Side-chain swaps in a minibinder against a Sphingomonas HEAT repeat protein

Target sequence: MMMARQKSIGASDLMAELQSDPEWVEQERQRREKHKASVDRLQQEMAPEKGPLMADLAEAGFHIESVWDFVNTSDSYPEAIPVLLKHLPLMTHPVLRQGIGRALAVAEAQGLAGPALLAELRREHDAETRWVFANTLTIVADRKDAEQLRAMLDDPRYEDVRERLHQALKNVS

Starting binder sequence: MSLSEEVILKIAVALLEEYDERTLRKIGFPLENIEELRELYEKARRGELSEGDRKKIKSNPSLRKAFRDAFEIYFEEY

This is the structural model for those sequences.
Amino acid sequence: MMMARQKSIGASDLMAELQSDPEWVEQERQRREKHKASVDRLQQEMAPEKGPLMADLAEAGFHIESVWDFVNTSDSYPEAIPVLLKHLPLMTHPVLRQGIGRALAVAEAQGLAGPALLAELRREHDAETRWVFANTLTIVADRKDAEQLRAMLDDPRYEDVRERLHQALKNVS
Amino acid sequence: MSLSEEVILKIAVALLEEYDERTLRKIGFPLENIEELRELYEKARRGELSEGDRKKIKSNPSLRKAFRDAFEIYFEEY
């Protein structure tokens, strides 16, 4: 289970302001209802791919319940990076692909994860997952990735993630 | 979903106070814009947010998405 961060006094005030917006409140209620209704189905769908990933992570010394535990930790996990990179192209479930993509957005993956994320972005069709991969590239791309980033910026297939890819190229230039 | 520019800026400031930089990067918070975000928040607090400032906030879909995703992660479990 991913532990929620304790809310500050400032966060509680901001939550109250958002909860005064009827459009936001209704959209959030609908999202929560859909999420709850699908939780058991989602876990069953992920199980065949999640199991082997968790097993490999355990062998590397990481005893976590979900790849999203990496997203919520401030700890470094350099020994997990090769495991995450091995499994990324094997995942089909969008929740697992997005979780791995976000977990890779760390300094210890810089210079290592760029080629894999570029390859997965080229074949990814889900807009949310495409954004996650492009965002992670802003953290982990290095100079060897610049030519492919430039090519993608000229390609209309990547218009939906152009701002993130432009930032990634800027960061490595 | 439509959040006002002031609410977006308040969420940004709250996230900067609650999360470390490493977590902010993983949830997609636009750290490259941090100085601009602080400047825009100060303008909004003084009532000096210009029409150009509002267009800049509205025209950055990555910024709005990153705040939405970060807000969902911060206040909800996945």

The target was a HEAT repeat domain-containing protein from Sphingomonas, or possibly one domain of it. The 78-residue binder began with helix 2 against target residues F70 to Y77 and R102 to E108, and helix 5 running past target E128 and W131. Helix 1 and the far end of helix 5 met the target's N-terminal region. All structures and changes in binding described here were computed, not measured.

Each round made swaps in the template, meaning the best design so far. Swapped residues always belong to the binder.

Round 1. P61K and D69A changed helix 5. P61 had no lasting contact, while D69 formed a salt bridge with target R102 but sat near the like charge of target E128. Predicted affinity increased greatly, and this design became the template. K61 found no regular partner, and A69 only grazed R102. Elsewhere, binder R68 and I73 gained contacts with target R31 and N72, respectively. Relieving repulsion from E128 may have been worth more than the salt bridge, though neither swap was tested alone.

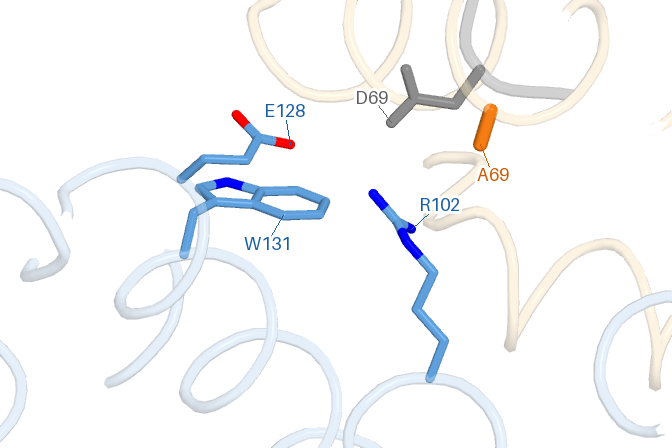
D69A, with the old side chain in gray, the new one in orange, and target R102, E128 and W131 in blue. These views use one predicted model apiece and draw its polar contacts as dashes; only those that persist from model to model count as bonds in the text.

Round 2. E77G and Y78F altered the binder's tail. E77 had a salt bridge to target R31, touched H35 and lay near E28; Y78 rested on target W68 and V95 and hydrogen-bonded through its backbone to S66. Predicted affinity was lower, so the template stood. G77 made no consistent contact, and F78 moved to target H35. Glycine's flexibility and the missing salt bridge may have let the tail slip from its hydrophobic patch.

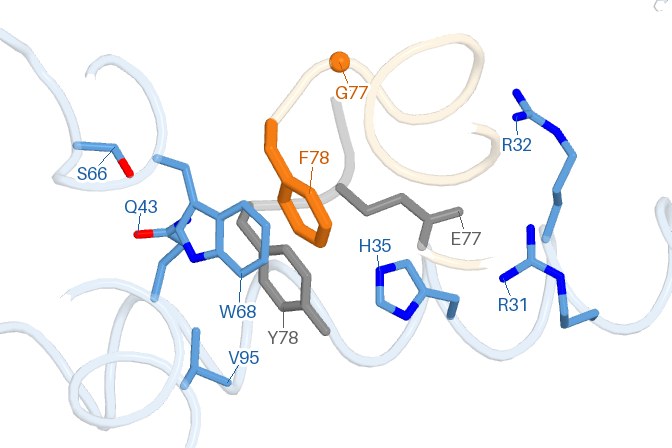
E77G and Y78F, with target residues including R31, H35, W68 and V95.

Round 3. V7E, G28P, R68L and I73F came together. V7 had brushed target L18, and G28 had brushed target R102, W131 and N135. R68 paired with target E28 and touched R31, while I73 met target N72. The set was predicted to be strongly deleterious and was dropped. No reliable bound structure emerged, so contacts cannot identify the cause. One possibility is that proline distorted a loop that depended on glycine's freedom.

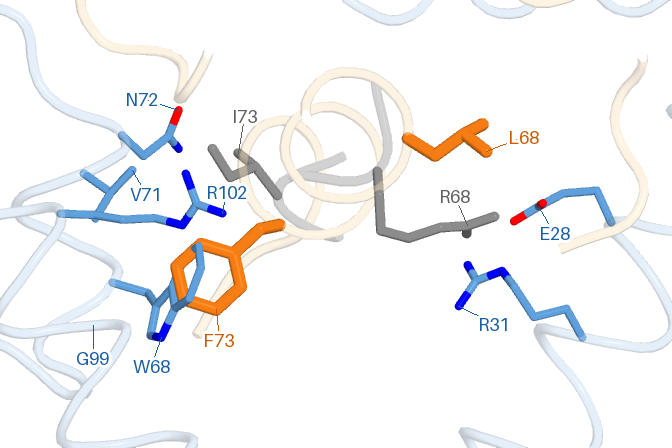
I73F and R68L laid onto the earlier design's pose, near target E28, R31, W68 and N72.

Round 4. I11L and R68Q replaced an isoleucine lying against target L14 and L18 and the arginine paired with target E28. Predicted affinity was about the same, and neither was kept. L11 retained only L14, and Q68 lost hold of the target. Because R68 had also been near positively charged target R31, removing its charge may have cancelled an attraction and a repulsion together.

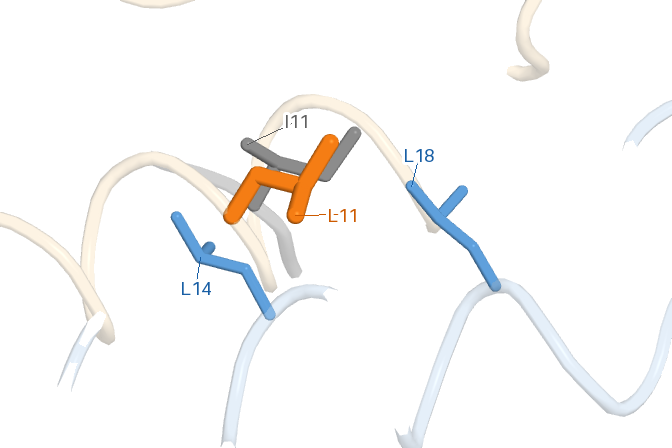
I11L beside target L14 and L18.

Round 5. I11L returned with R22K, F71Q and E77K. R22 had hydrogen-bonded to the backbone of target S74 and D75, touched V106 and paired with E108. I11 and F71 shared target L14 and L18, with F71 also reaching W24, and E77 held target R31 and H35. Predicted affinity decreased sharply, and the template stayed. L11 preserved its contacts, but K22 kept only S74, Q71 met target M15, and K77 had no stable partner. Lysine probably could not reproduce arginine's spread of hydrogen bonds, although the other swaps may share the blame.

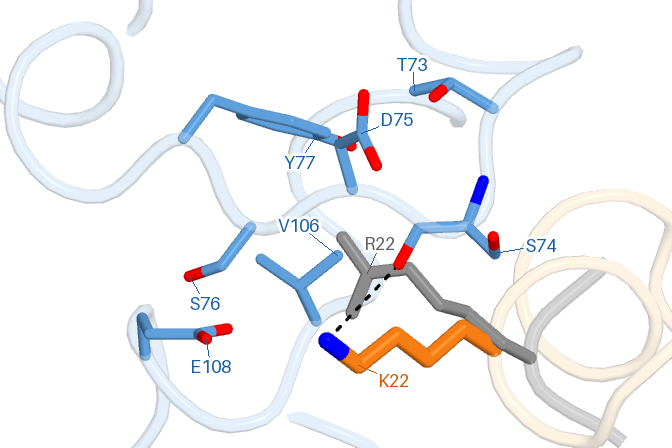
R22K among target residues including S74, D75, V106 and E108.

Round 6. E77L and Y78R revisited the tail, where E77 engaged target R31 and H35 and Y78 covered target W68 and V95. The pair was predicted to be deleterious and was discarded. L77 settled against target N72, while R78 made no lasting contact. As in round 2, losing both the glutamate's interactions and the ring's hydrophobic seat was a plausible cost.

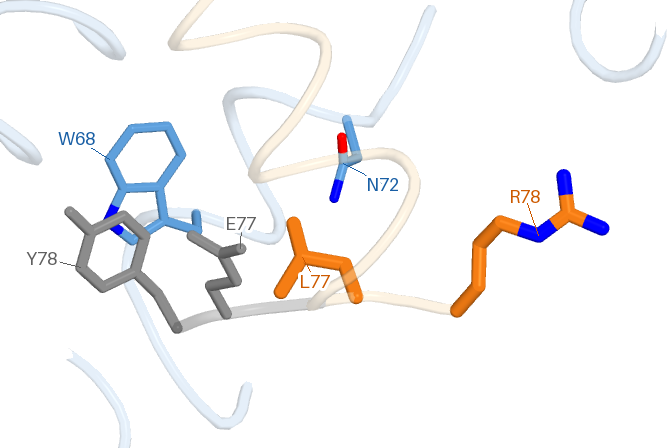
E77L and Y78R near target W68 and N72, with the old binder laid onto the new pose.

Round 7. K65Y replaced a lysine that formed a salt bridge with target E128 and leaned on W131. Predicted affinity increased, and Y65 entered the template. The tyrosine lay against both target residues, while binder R68 left target E28 to pair with E128. Binder S62 also gained contact with W131. The ring probably supplied a broader packing surface while a neighbor took over the charge pairing.

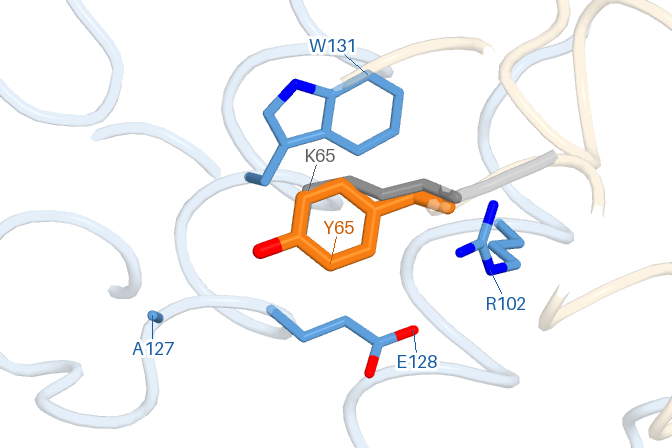
K65Y with target R102, A127, E128 and W131.

Round 8. Y65K was combined with F71L. Y65 had contacted target E128 and W131, and F71 now rested on target M15 and L18. The combination was predicted to be neutral, leaving the template in place. K65 regained its salt bridge as binder R68 lost its own, and L71 only skimmed target M15, W24 and E28. Given round 7, F71L may have offset the loss of tyrosine, perhaps through new contacts from binder L3 and F67 to target L18.

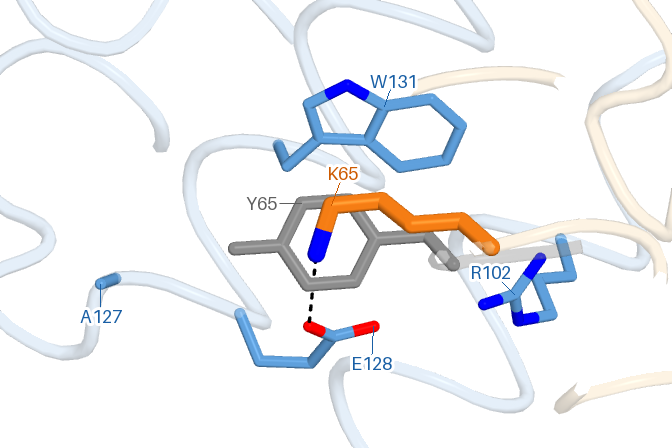
Y65K with target R102, A127, E128 and W131.

Round 9. The swaps were V7I, L15N, D20F and R22K. V7 and L15 had no regular partners, D20 grazed target S74, and R22 held target S74, D75, V106 and E108. Predicted affinity was far lower, and all were rejected. The complex could not be modelled with confidence. R22K had now appeared in two large losses, which suggested a role for arginine without isolating it; a polar asparagine at 15 might also have disturbed the binder's fold.

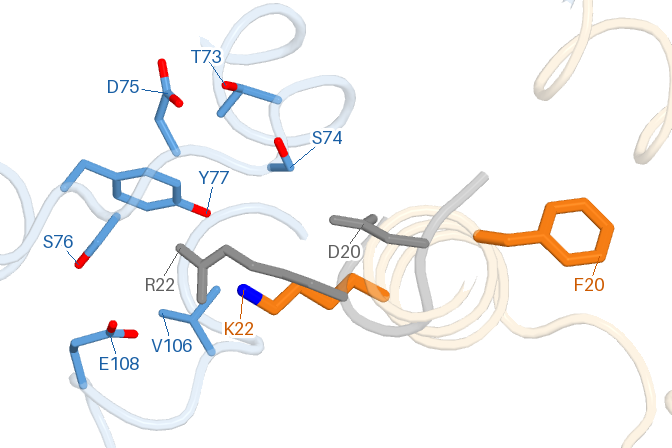
R22K and D20F, with target residues including S74, D75, V106 and E108.

Round 10. S62A and Y74L changed residues touching target W131 and M15, respectively. Predicted affinity hardly moved, and the template was retained. The binder shifted, with A62 still against W131 and L74 only lightly meeting target K7, A11 and L14. Neither the serine hydroxyl nor the tyrosine ring appeared essential.

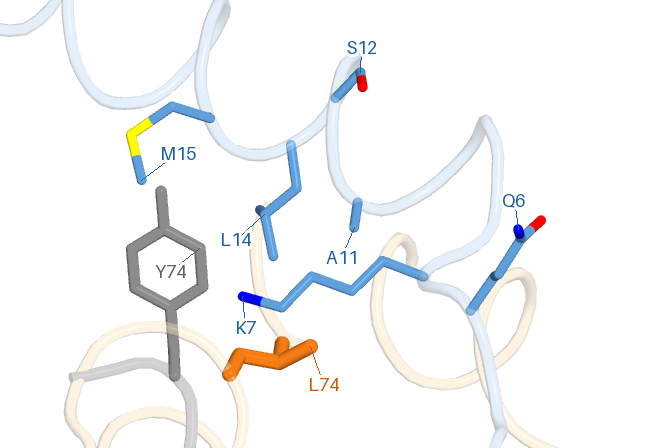
Y74L near target residues including K7, A11, L14 and M15.

Round 11. Y19F removed the hydroxyl from a loop residue with no persistent target contact. It was predicted to be neutral and was not adopted. F19 just reached target N72, probably too peripheral a contact to matter.

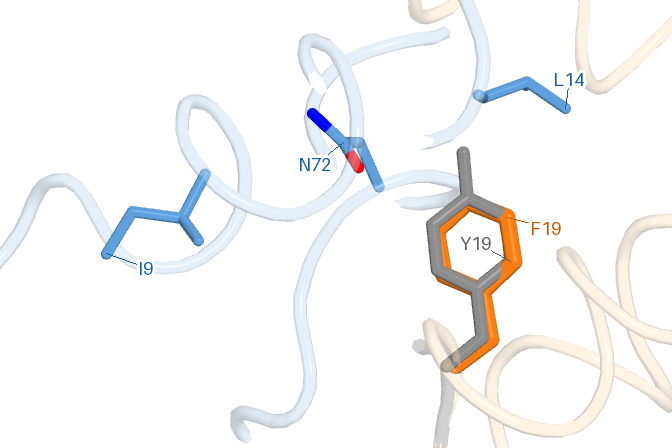
Y19F with target I9, L14 and N72.

Round 12. Y78F alone changed the ring resting on target W68 and V95. Predicted affinity was essentially unchanged, so the template kept tyrosine. F78 held both contacts, suggesting that the hydroxyl was dispensable and that E77G was the likelier problem in round 2.

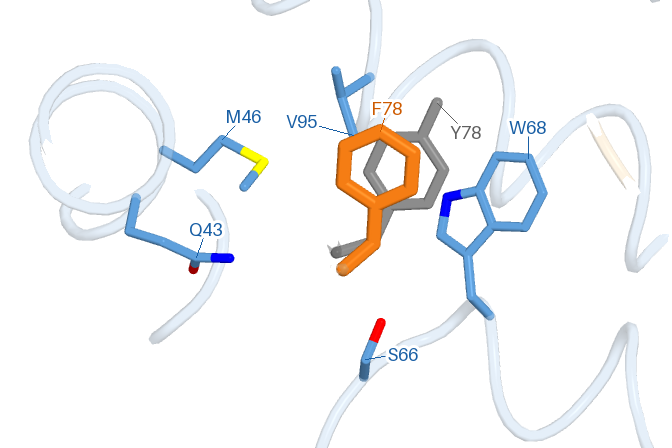
Y78F with target Q43, M46, S66, W68 and V95.

Round 13. V13E, S62A, E72R and Y78F were made together. V13 and E72 had no consistent contacts, S62 touched target W131, and Y78 lay on target W68 and V95. Predicted affinity was higher, and all four joined the template. In a shifted pose, R72 stretched over W68 and V95, while F78 met target S66 and W68 and made a backbone hydrogen bond to Q43. A62 stayed on W131, and E13 grazed target A4. Arginine's long chain and flat end suit an aromatic surface, making E72R a plausible contributor, but it was never tested alone.

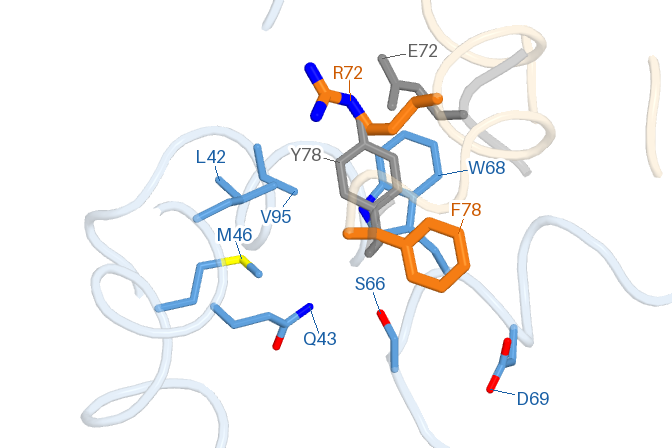
Y78F and E72R among target residues including Q43, S66, W68 and V95.

Round 14. F71Y added a hydroxyl to a ring that no longer had a regular target partner. Predicted affinity decreased greatly, and F71 stayed. Y71 scarcely reached target H35, but the binder moved, breaking the hydrogen bond from its D20 to target S74 and the salt bridge from its E32 to target R164. Accommodating the hydroxyl may have cost these contacts elsewhere.

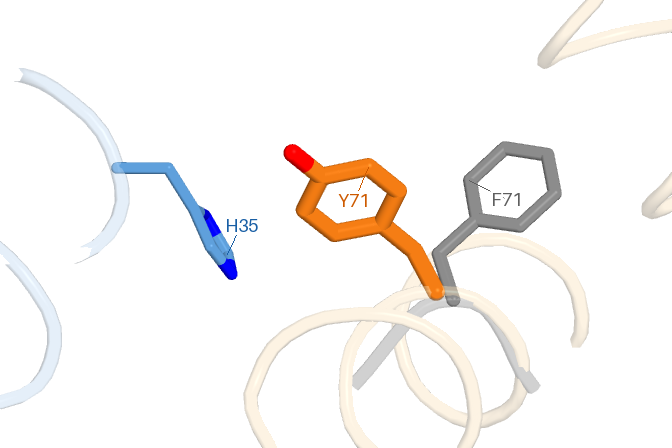
F71Y beside target H35.

Round 15. A14L accompanied F71Y, at two positions without lasting target contacts. The pair was predicted to be deleterious and was not kept. L14 found no partner, while Y71 touched and hydrogen-bonded to target H35. The pose shifted again, and the same D20 and E32 interactions disappeared. The new hydrogen bond may explain why the loss was smaller than with F71Y alone.

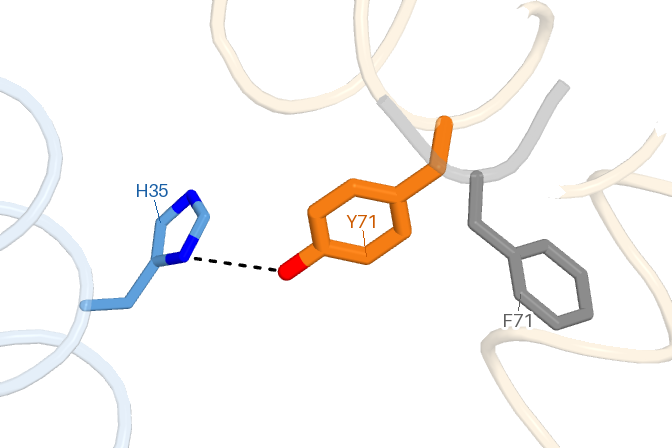
F71Y, from the pair with A14L, beside target H35.

The best design came from round 13. It carried V13E, P61K, S62A, K65Y, D69A, E72R and Y78F, with a confidently modelled interface and far higher predicted affinity than the start.

Final binder sequence: MSLSEEVILKIAEALLEEYDERTLRKIGFPLENIEELRELYEKARRGELSEGDRKKIKSNKALRYAFRAAFRIYFEEF

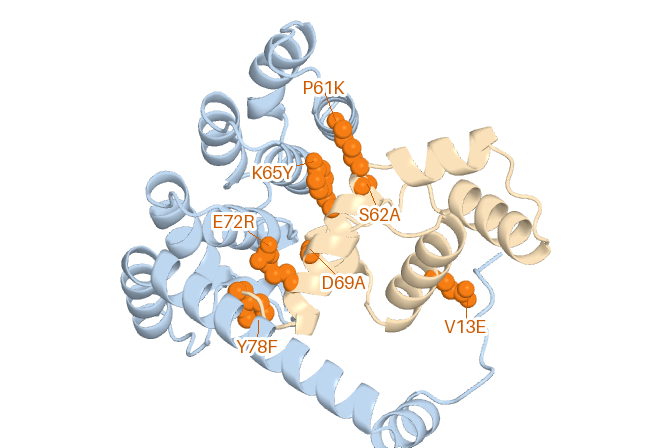
The final complex, with the target in pale blue, the binder in pale orange, and side chains that differ from the start as orange spheres.

For this target, the predictions favored a polar anchor on binder helix 2. R22 bonded to the backbone of target D75 and paired with E108, while K26, never swapped, bonded to the backbone of target F70 and T73. Binder D20 and E32 added links to target S74 and R164.

Along helix 5, the predictions favored tyrosine at 65 against target W131, flanked by K61 and a small residue at 62, with R68 answering the charge of target E128. The best design had a small, uncharged residue at 69 and gathered R72, I73 and an aromatic residue at 78 around target W68, with E77 beside target H35.

The clearest swap to avoid was F71Y, which lowered predicted affinity on its own. The predictions also leaned against aspartate at 69, lysine at 22, replacing E77 and removing the ring at 78, though each of those lessons came from combined swaps.